Designing a minibinder against a TusA family sulfurtransferase

The starting design is an 83-residue helical minibinder that lays its second and third helices against a TusA family sulfurtransferase from Caulobacteraceae. Every structure and binding outcome here is computed, and none has been measured.

Target sequence: MPENDTTIDARGHRCPVPTLKLRRALETHARVTLMADDPMAQIDVPHFCTQNGLVMDAQENHDSHWVFRVRRAVAHRN

Starting design: SIKEIFKRLIKISPNAKKEFYYFLSTYEELKKMSKKERIELIEDFKDFMYDPMKKEFLPNLSDKEIKEILNEMLNELYKIVNQ

Co-folded model of the target and the binder:
Amino acid sequence: MPENDTTIDARGHRCPVPTLKLRRALETHARVTLMADDPMAQIDVPHFCTQNGLVMDAQENHDSHWVFRVRRAVAHRN
Amino acid sequence: SIKEIFKRLIKISPNAKKEFYYFLSTYEELKKMSKKERIELIEDFKDFMYDPMKKEFLPNLSDKEIKEILNEMLNELYKIVNQ
């Protein structure tokens, strides 16, 4: 199984655009790193992860932006 | 129109400002993009917005009425695509 990681630079965009970019990237990548500088992303990205059963491994504060590390959860449904 | 979408959202729920701001923010972001990027973002907006709209408007609106409002938003966004 190929593992696919990608980084999405969404700095300069207002919500919901960073979350929309994250959602699209997760369609084809198991792990996504998202950079955003809209403070609303601190609310929107965790909410999106919770609503969609995604795992947010990190929310990192940098001087001018935040970094979110998000991955799809391992499915255990039979 | 954008004004009619706003009037409609606020009439239905005074708390619908977030859904309008998401629509307006997306509208303004589309102006800055290429045509290909615009189409892709509008599709992403459609798929994303249905869940927040259900959370805000059910049970006051039916699922059909929610989809109609979303379609009005999409129609306004698509007007930008060929600009």

On the binder's helix 2, Tyr22 rests against the target's Pro16 and Asp44, hydrogen bonding to the latter. Ser25 bonds to the backbone of target Cys15, while Glu29 bonds to target His13 and the Arg14 backbone and touches Val17. On helix 3, Leu41 and Phe48 cover a largely nonpolar patch made of the target's Pro16, Val17, Thr19 and Leu20. Beside it, the binder's Glu40 and Asp44 form salt bridges with target Arg24, and Asp47 forms one with target Arg23. Each step modifies the best design so far, called the working design.

1. Versus the working design, the L41N+F45L variant is probably a much weaker binder. Binder Leu41 sits against the target's Val17 and Leu20, and Phe45 only grazes Leu20. The variant cannot be placed reliably on the target. A polar amide on that greasy surface is a plausible cause, although the two replacements are not separated.

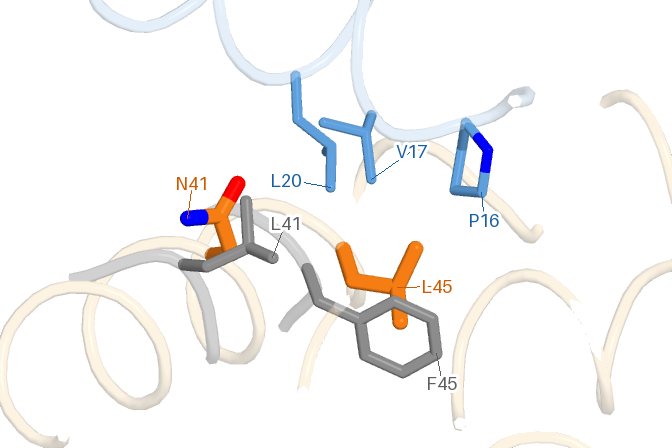
L41N+F45L near target Pro16, Val17 and Leu20, with old side chains gray, new ones orange and target residues blue. Here and below, any dashes link polar atoms that lie close in one sampled model; the discussion ignores those that don't recur across predictions.

2. With E29D+D44H, the binder is predicted to hold the target far more loosely. No dependable pose emerges. Aspartate shortens the binder's reach toward target His13 and Arg14, while histidine removes the negative charge that pairs with target Arg24. Either could contribute.

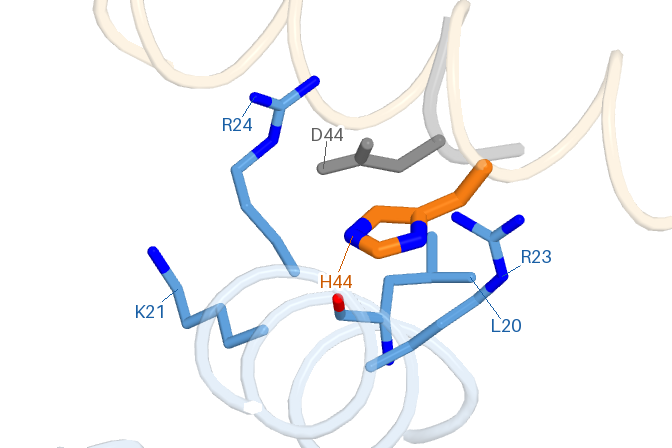
D44H laid onto the earlier design's pose, with target Leu20, Lys21, Arg23 and Arg24.

3. L41Q is classed as strongly affinity-reducing in the prediction. This replacement alone is enough to leave the binding mode uncertain. Glutamine is close to leucine in size but brings a polar tip to the target's Val17 and Leu20, which suggests that binder position 41 needs to be hydrophobic.

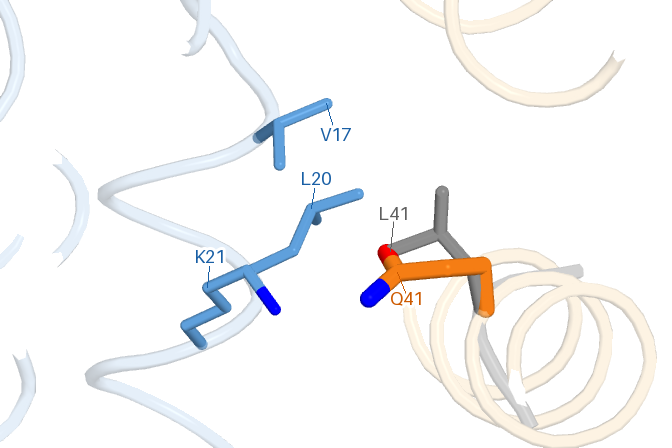
L41Q laid onto the earlier design's pose, with target Val17, Leu20 and Lys21.

4. Against the working design, E40A+K55Y is probably much the weaker binder. Alanine can offer neither the packing nor the salt bridge that binder Glu40 makes with target Arg24, and tyrosine adds a ring where Lys55 brushes target Gln51. With no credible pose to inspect, the loss cannot be assigned to either.

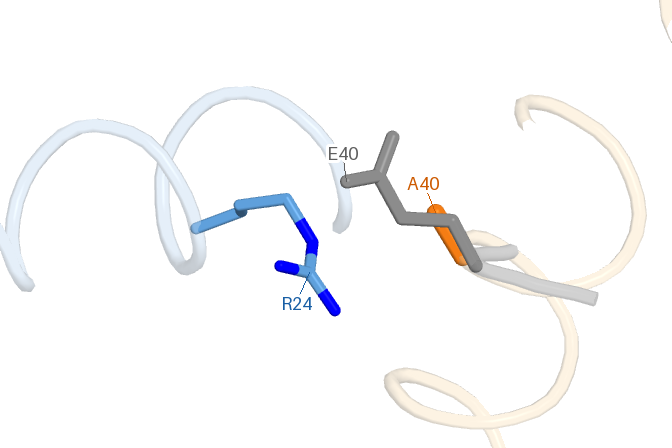
E40A laid onto the earlier design's pose, with target Arg24.

5. The D44H+F45Y binder is expected to bind far more loosely. Its placement is unresolved. Histidine again takes away the binder's acid facing target Arg24, and tyrosine adds a hydroxyl near target Leu20. Suspicion falls on D44H, shared with step 2, but both times it has company.

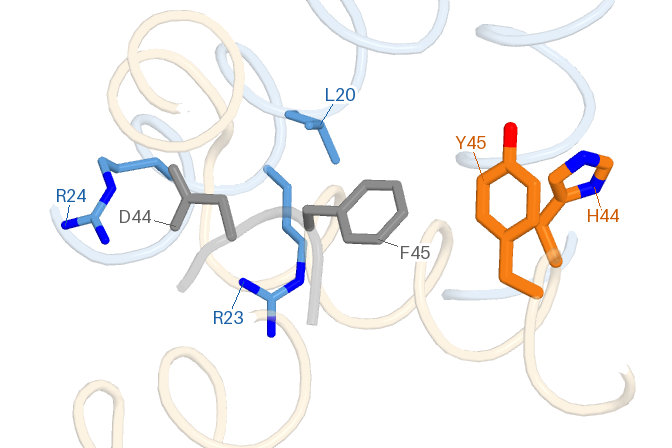
D44H+F45Y laid onto the earlier design's pose, with target Leu20, Arg23 and Arg24.

6. D44G+F48R is predicted to be sharply affinity-reducing. The complex no longer takes a well-defined form. Glycine gives up the salt bridge to target Arg24 and tends to loosen a helix. Arginine replaces the binder's ring on target Pro16, Thr19 and Leu20 with a positive charge, probably unwelcome so near target Arg23.

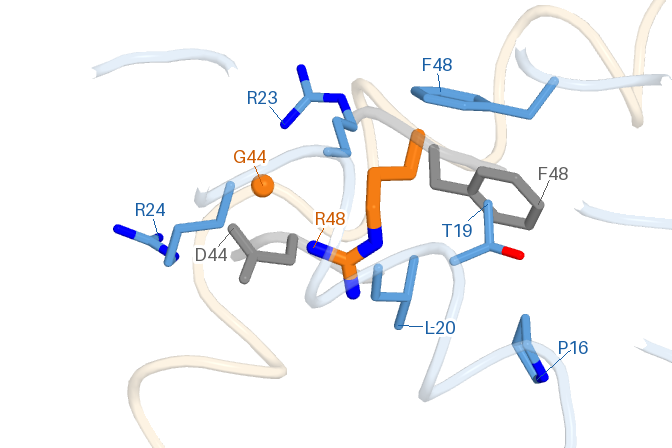
D44G+F48R laid onto the earlier design's pose, with target Pro16, Thr19, Leu20, Arg23, Arg24 and Phe48.

7. Versus the working design, S25Q+F45I is probably a far weaker binder. No trustworthy pose is found. The binder's small Ser25 bonds directly to the backbone of target Cys15, and glutamine may be too long for that gap. Isoleucine at 45, near target Leu20, could also disturb the binder's own packing.

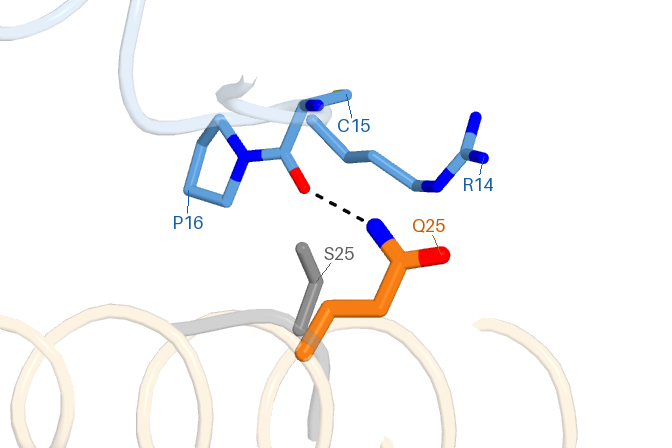
S25Q with target Arg14, Cys15 and Pro16.

8. With E40A+D44E+F48Y, modelled binding is much looser. The variant does not dock convincingly. Both binder acids facing target Arg24 are altered, one removed and one lengthened, and the ring on target Leu20 gains a hydroxyl. Two of these replacements are conservative, but their individual costs are unknown.

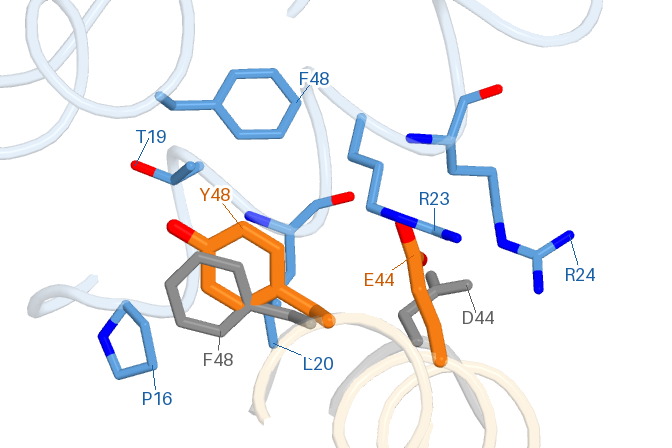
D44E+F48Y laid onto the earlier design's pose, with target Pro16, Thr19, Leu20, Arg23, Arg24 and Phe48.

9. The prediction classes S25N+E29L+D44W as strongly affinity-reducing. Again there is no reliable pose. Asparagine enlarges the side chain against target Cys15, leucine cannot make Glu29's hydrogen bonds to target His13 and Arg14, and tryptophan puts neutral bulk beside target Arg24. Any of these might be enough.

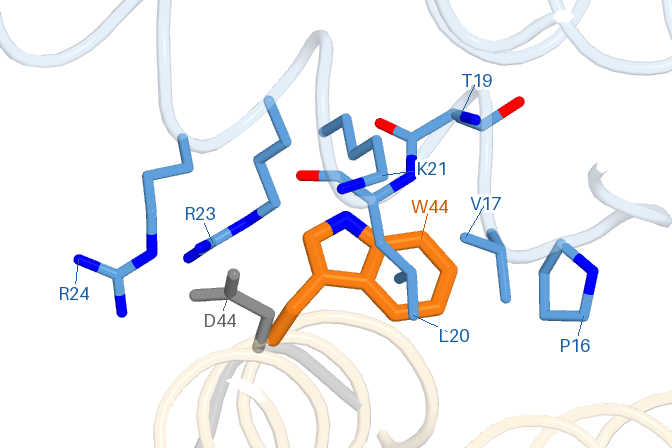
D44W laid onto the earlier design's pose, with target Pro16, Val17, Thr19, Leu20, Lys21, Arg23 and Arg24.

10. The E4D variant is probably about as good a binder as the working design. Position 4 lies on the binder's helix 1, and neither acid makes lasting contact with the target. Binder Tyr22 picks up a contact with target Cys15, to no evident benefit. The replacement is not kept.

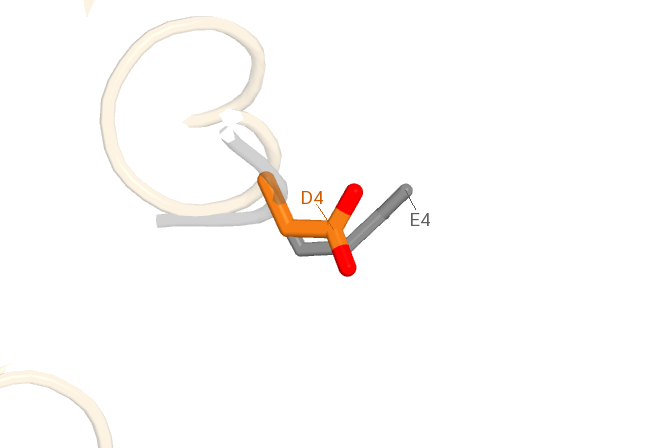
E4D, with no target residue close enough to be drawn.

11. With E43Y, the binder is predicted to bind far more loosely. Binder Glu43 only skims target Arg24, so the old contact hardly explains why the pose becomes uncertain. Perhaps its charge complements the target's arginines at a distance, or the ring crowds neighboring side chains.

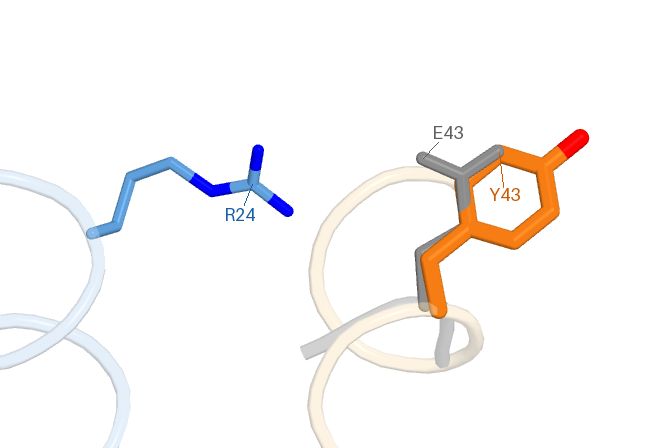
E43Y with target Arg24.

12. F20L+E40Q+L41I is predicted to be strongly affinity-enhancing. It becomes the working design. Binder position 20 stays off the interface. Gln40 still lies against target Arg24 but without the salt bridge, and Ile41 touches target Val17 and Leu20 more lightly than leucine did. Elsewhere, binder Met33 now meets target Val17, and Glu56 hydrogen bonds to target His47. Since the replaced residues themselves lose contact, the gain may come from a slight reseating of the binder, and no single replacement can take the credit.

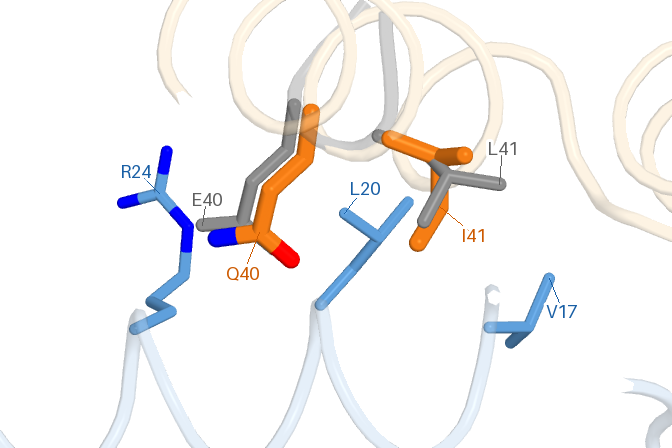
E40Q+L41I with target Val17, Leu20 and Arg24.

13. Versus this new working design, F45W+F48L+E56Q is probably a much weaker binder. It has no settled pose. Leucine shrinks the binder side chain covering the target's Thr19, Leu20 and Phe48, tryptophan adds bulk next door, and glutamine neutralizes the partner of target His47. Poorer packing is a reasonable guess, though the effects are entangled.

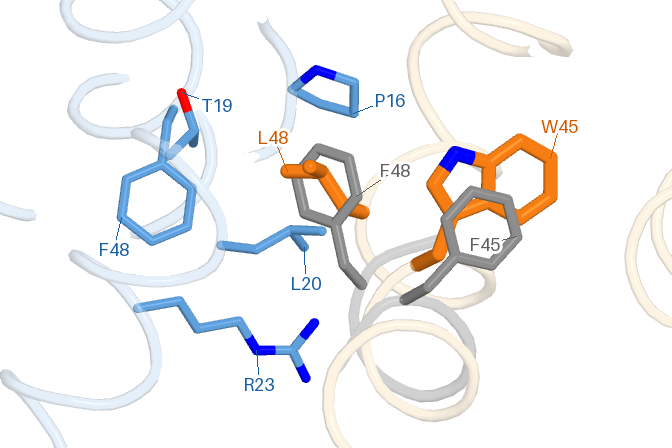
F45W+F48L with target Pro16, Thr19, Leu20, Arg23 and Phe48.

14. With Y22W+D51E, the binder is expected to bind more tightly. Both replacements are carried forward. Binder Trp22 preserves tyrosine's packing on target Pro16 and Asp44 and its hydrogen bond to that aspartate, while position 51 has no persistent contact before or after. The contacts therefore do not explain the gain. The larger indole may cover more surface, or glutamate may suit the helix better.

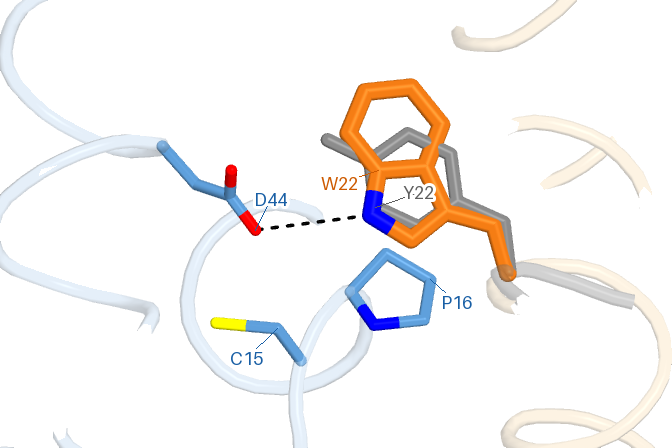
Y22W with target Cys15, Pro16 and Asp44.

15. E29D is classed as affinity-reducing in the prediction. Binder Asp29 keeps the hydrogen bond to target His13 and the packing on His13 and Val17, and even restores a bond to the target's Arg14 backbone. Contacts alone would not anticipate a loss. The shorter side chain may reach these partners under strain, and aspartate is generally less comfortable in a helix.

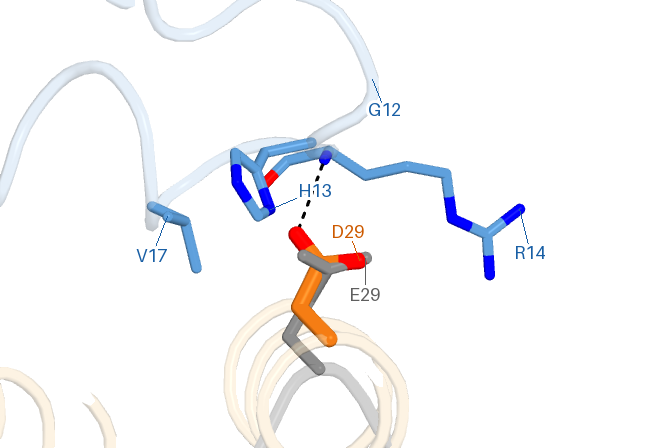
E29D with target Gly12, His13, Arg14 and Val17.

16. Against the working design, E29F+F48E+E51D is probably far the weaker binder. The model cannot place it with confidence. Phenylalanine at 29 forfeits the hydrogen bond to target His13, and position 51 reverts away from any steady contact. Binder Phe48 by now touches the target's Pro16, Thr19, Leu20, Arg23 and Phe48, so glutamate would put a charge on mostly nonpolar surface, likely at considerable cost.

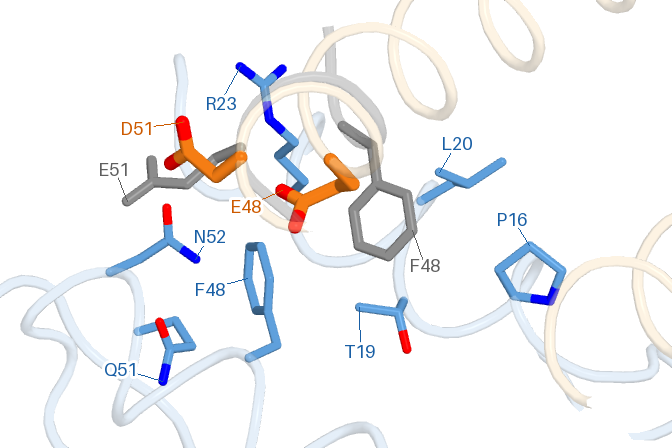
F48E+E51D laid onto the earlier design's pose, with target Pro16, Thr19, Leu20, Arg23, Phe48, Gln51 and Asn52.

17. The Y21F+F48E+E56R binder is predicted to bind much more loosely. Its pose is also undetermined. Binder position 21 loses the hydroxyl that bonds to target Arg14, and the charge facing target His47 is reversed. F48E recurs from step 16, consistent with a need for the ring, though it is never tested alone.

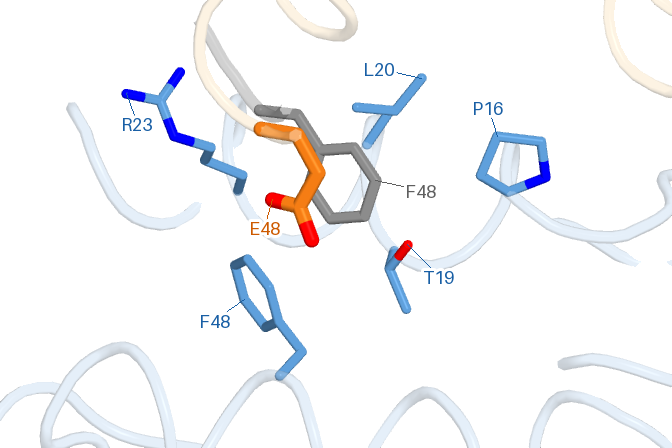
F48E with target Pro16, Thr19, Leu20, Arg23 and Phe48.

18. P52E is predicted to be affinity-enhancing. It joins the working design. Binder Pro52 has no steady contact, whereas Glu52 hydrogen bonds to target His47, taking over from Glu56. Binder Trp22 now also touches target His47, Glu29 leans on target Arg14, and Lys55 bonds to the backbone of target Gln51. Removing a proline may let this part of helix 3 settle closer, while supplying an acid for the histidine.

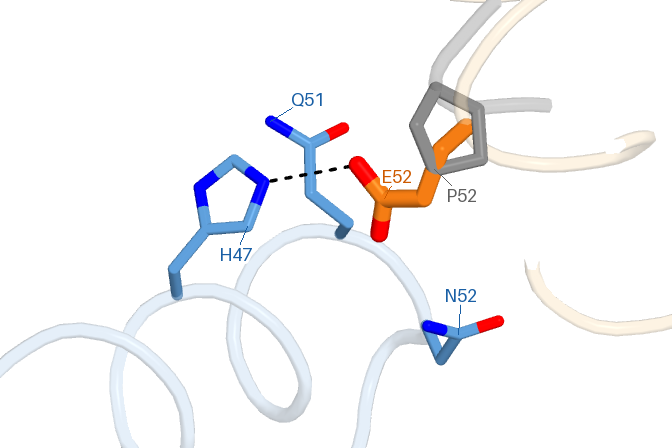
P52E with target His47, Gln51 and Asn52.

The design from step 18 is the best overall and carries F20L+Y22W+E40Q+L41I+D51E+P52E. It has a confidently modelled interface and is predicted to bind far better than the start.

Final design: SIKEIFKRLIKISPNAKKELYWFLSTYEELKKMSKKERIQIIEDFKDFMYEEMKKEFLPNLSDKEIKEILNEMLNELYKIVNQ

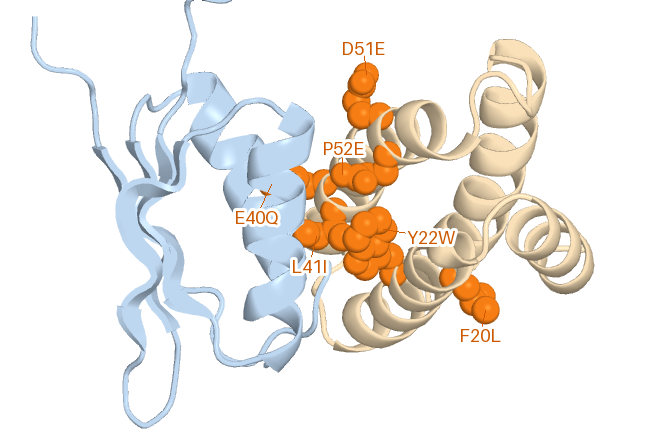
The whole final complex, with the target pale blue, the binder pale orange and side chains that differ from the start as orange spheres.

For this target, the predictions favor a hydrophobic center with polar partners around it. In the center, they favor phenylalanine at binder position 48, against the target's Leu20 and Phe48, and a nonpolar residue at 41, with Met33 covering target Val17. Along helix 2, the preferred design has an aromatic hydrogen bond donor at 22 for target Pro16 and Asp44, a small serine at 25 for the Cys15 backbone, and glutamate at 29 for His13. Along helix 3, the binder's Glu37, Asp44 and Asp47 meet the target's Lys21, Arg24 and Arg23 respectively, and Glu52 engages target His47. Neutral glutamine can serve at 40.

The clearest things to avoid, each predicted to weaken binding on its own, are glutamine at binder position 41, tyrosine at 43 and aspartate at 29. Every variant that alters binder Ser25, Asp44, Phe45 or Phe48 also fares much worse in the predictions, but always with other replacements present, so the case for preserving each of these is less direct.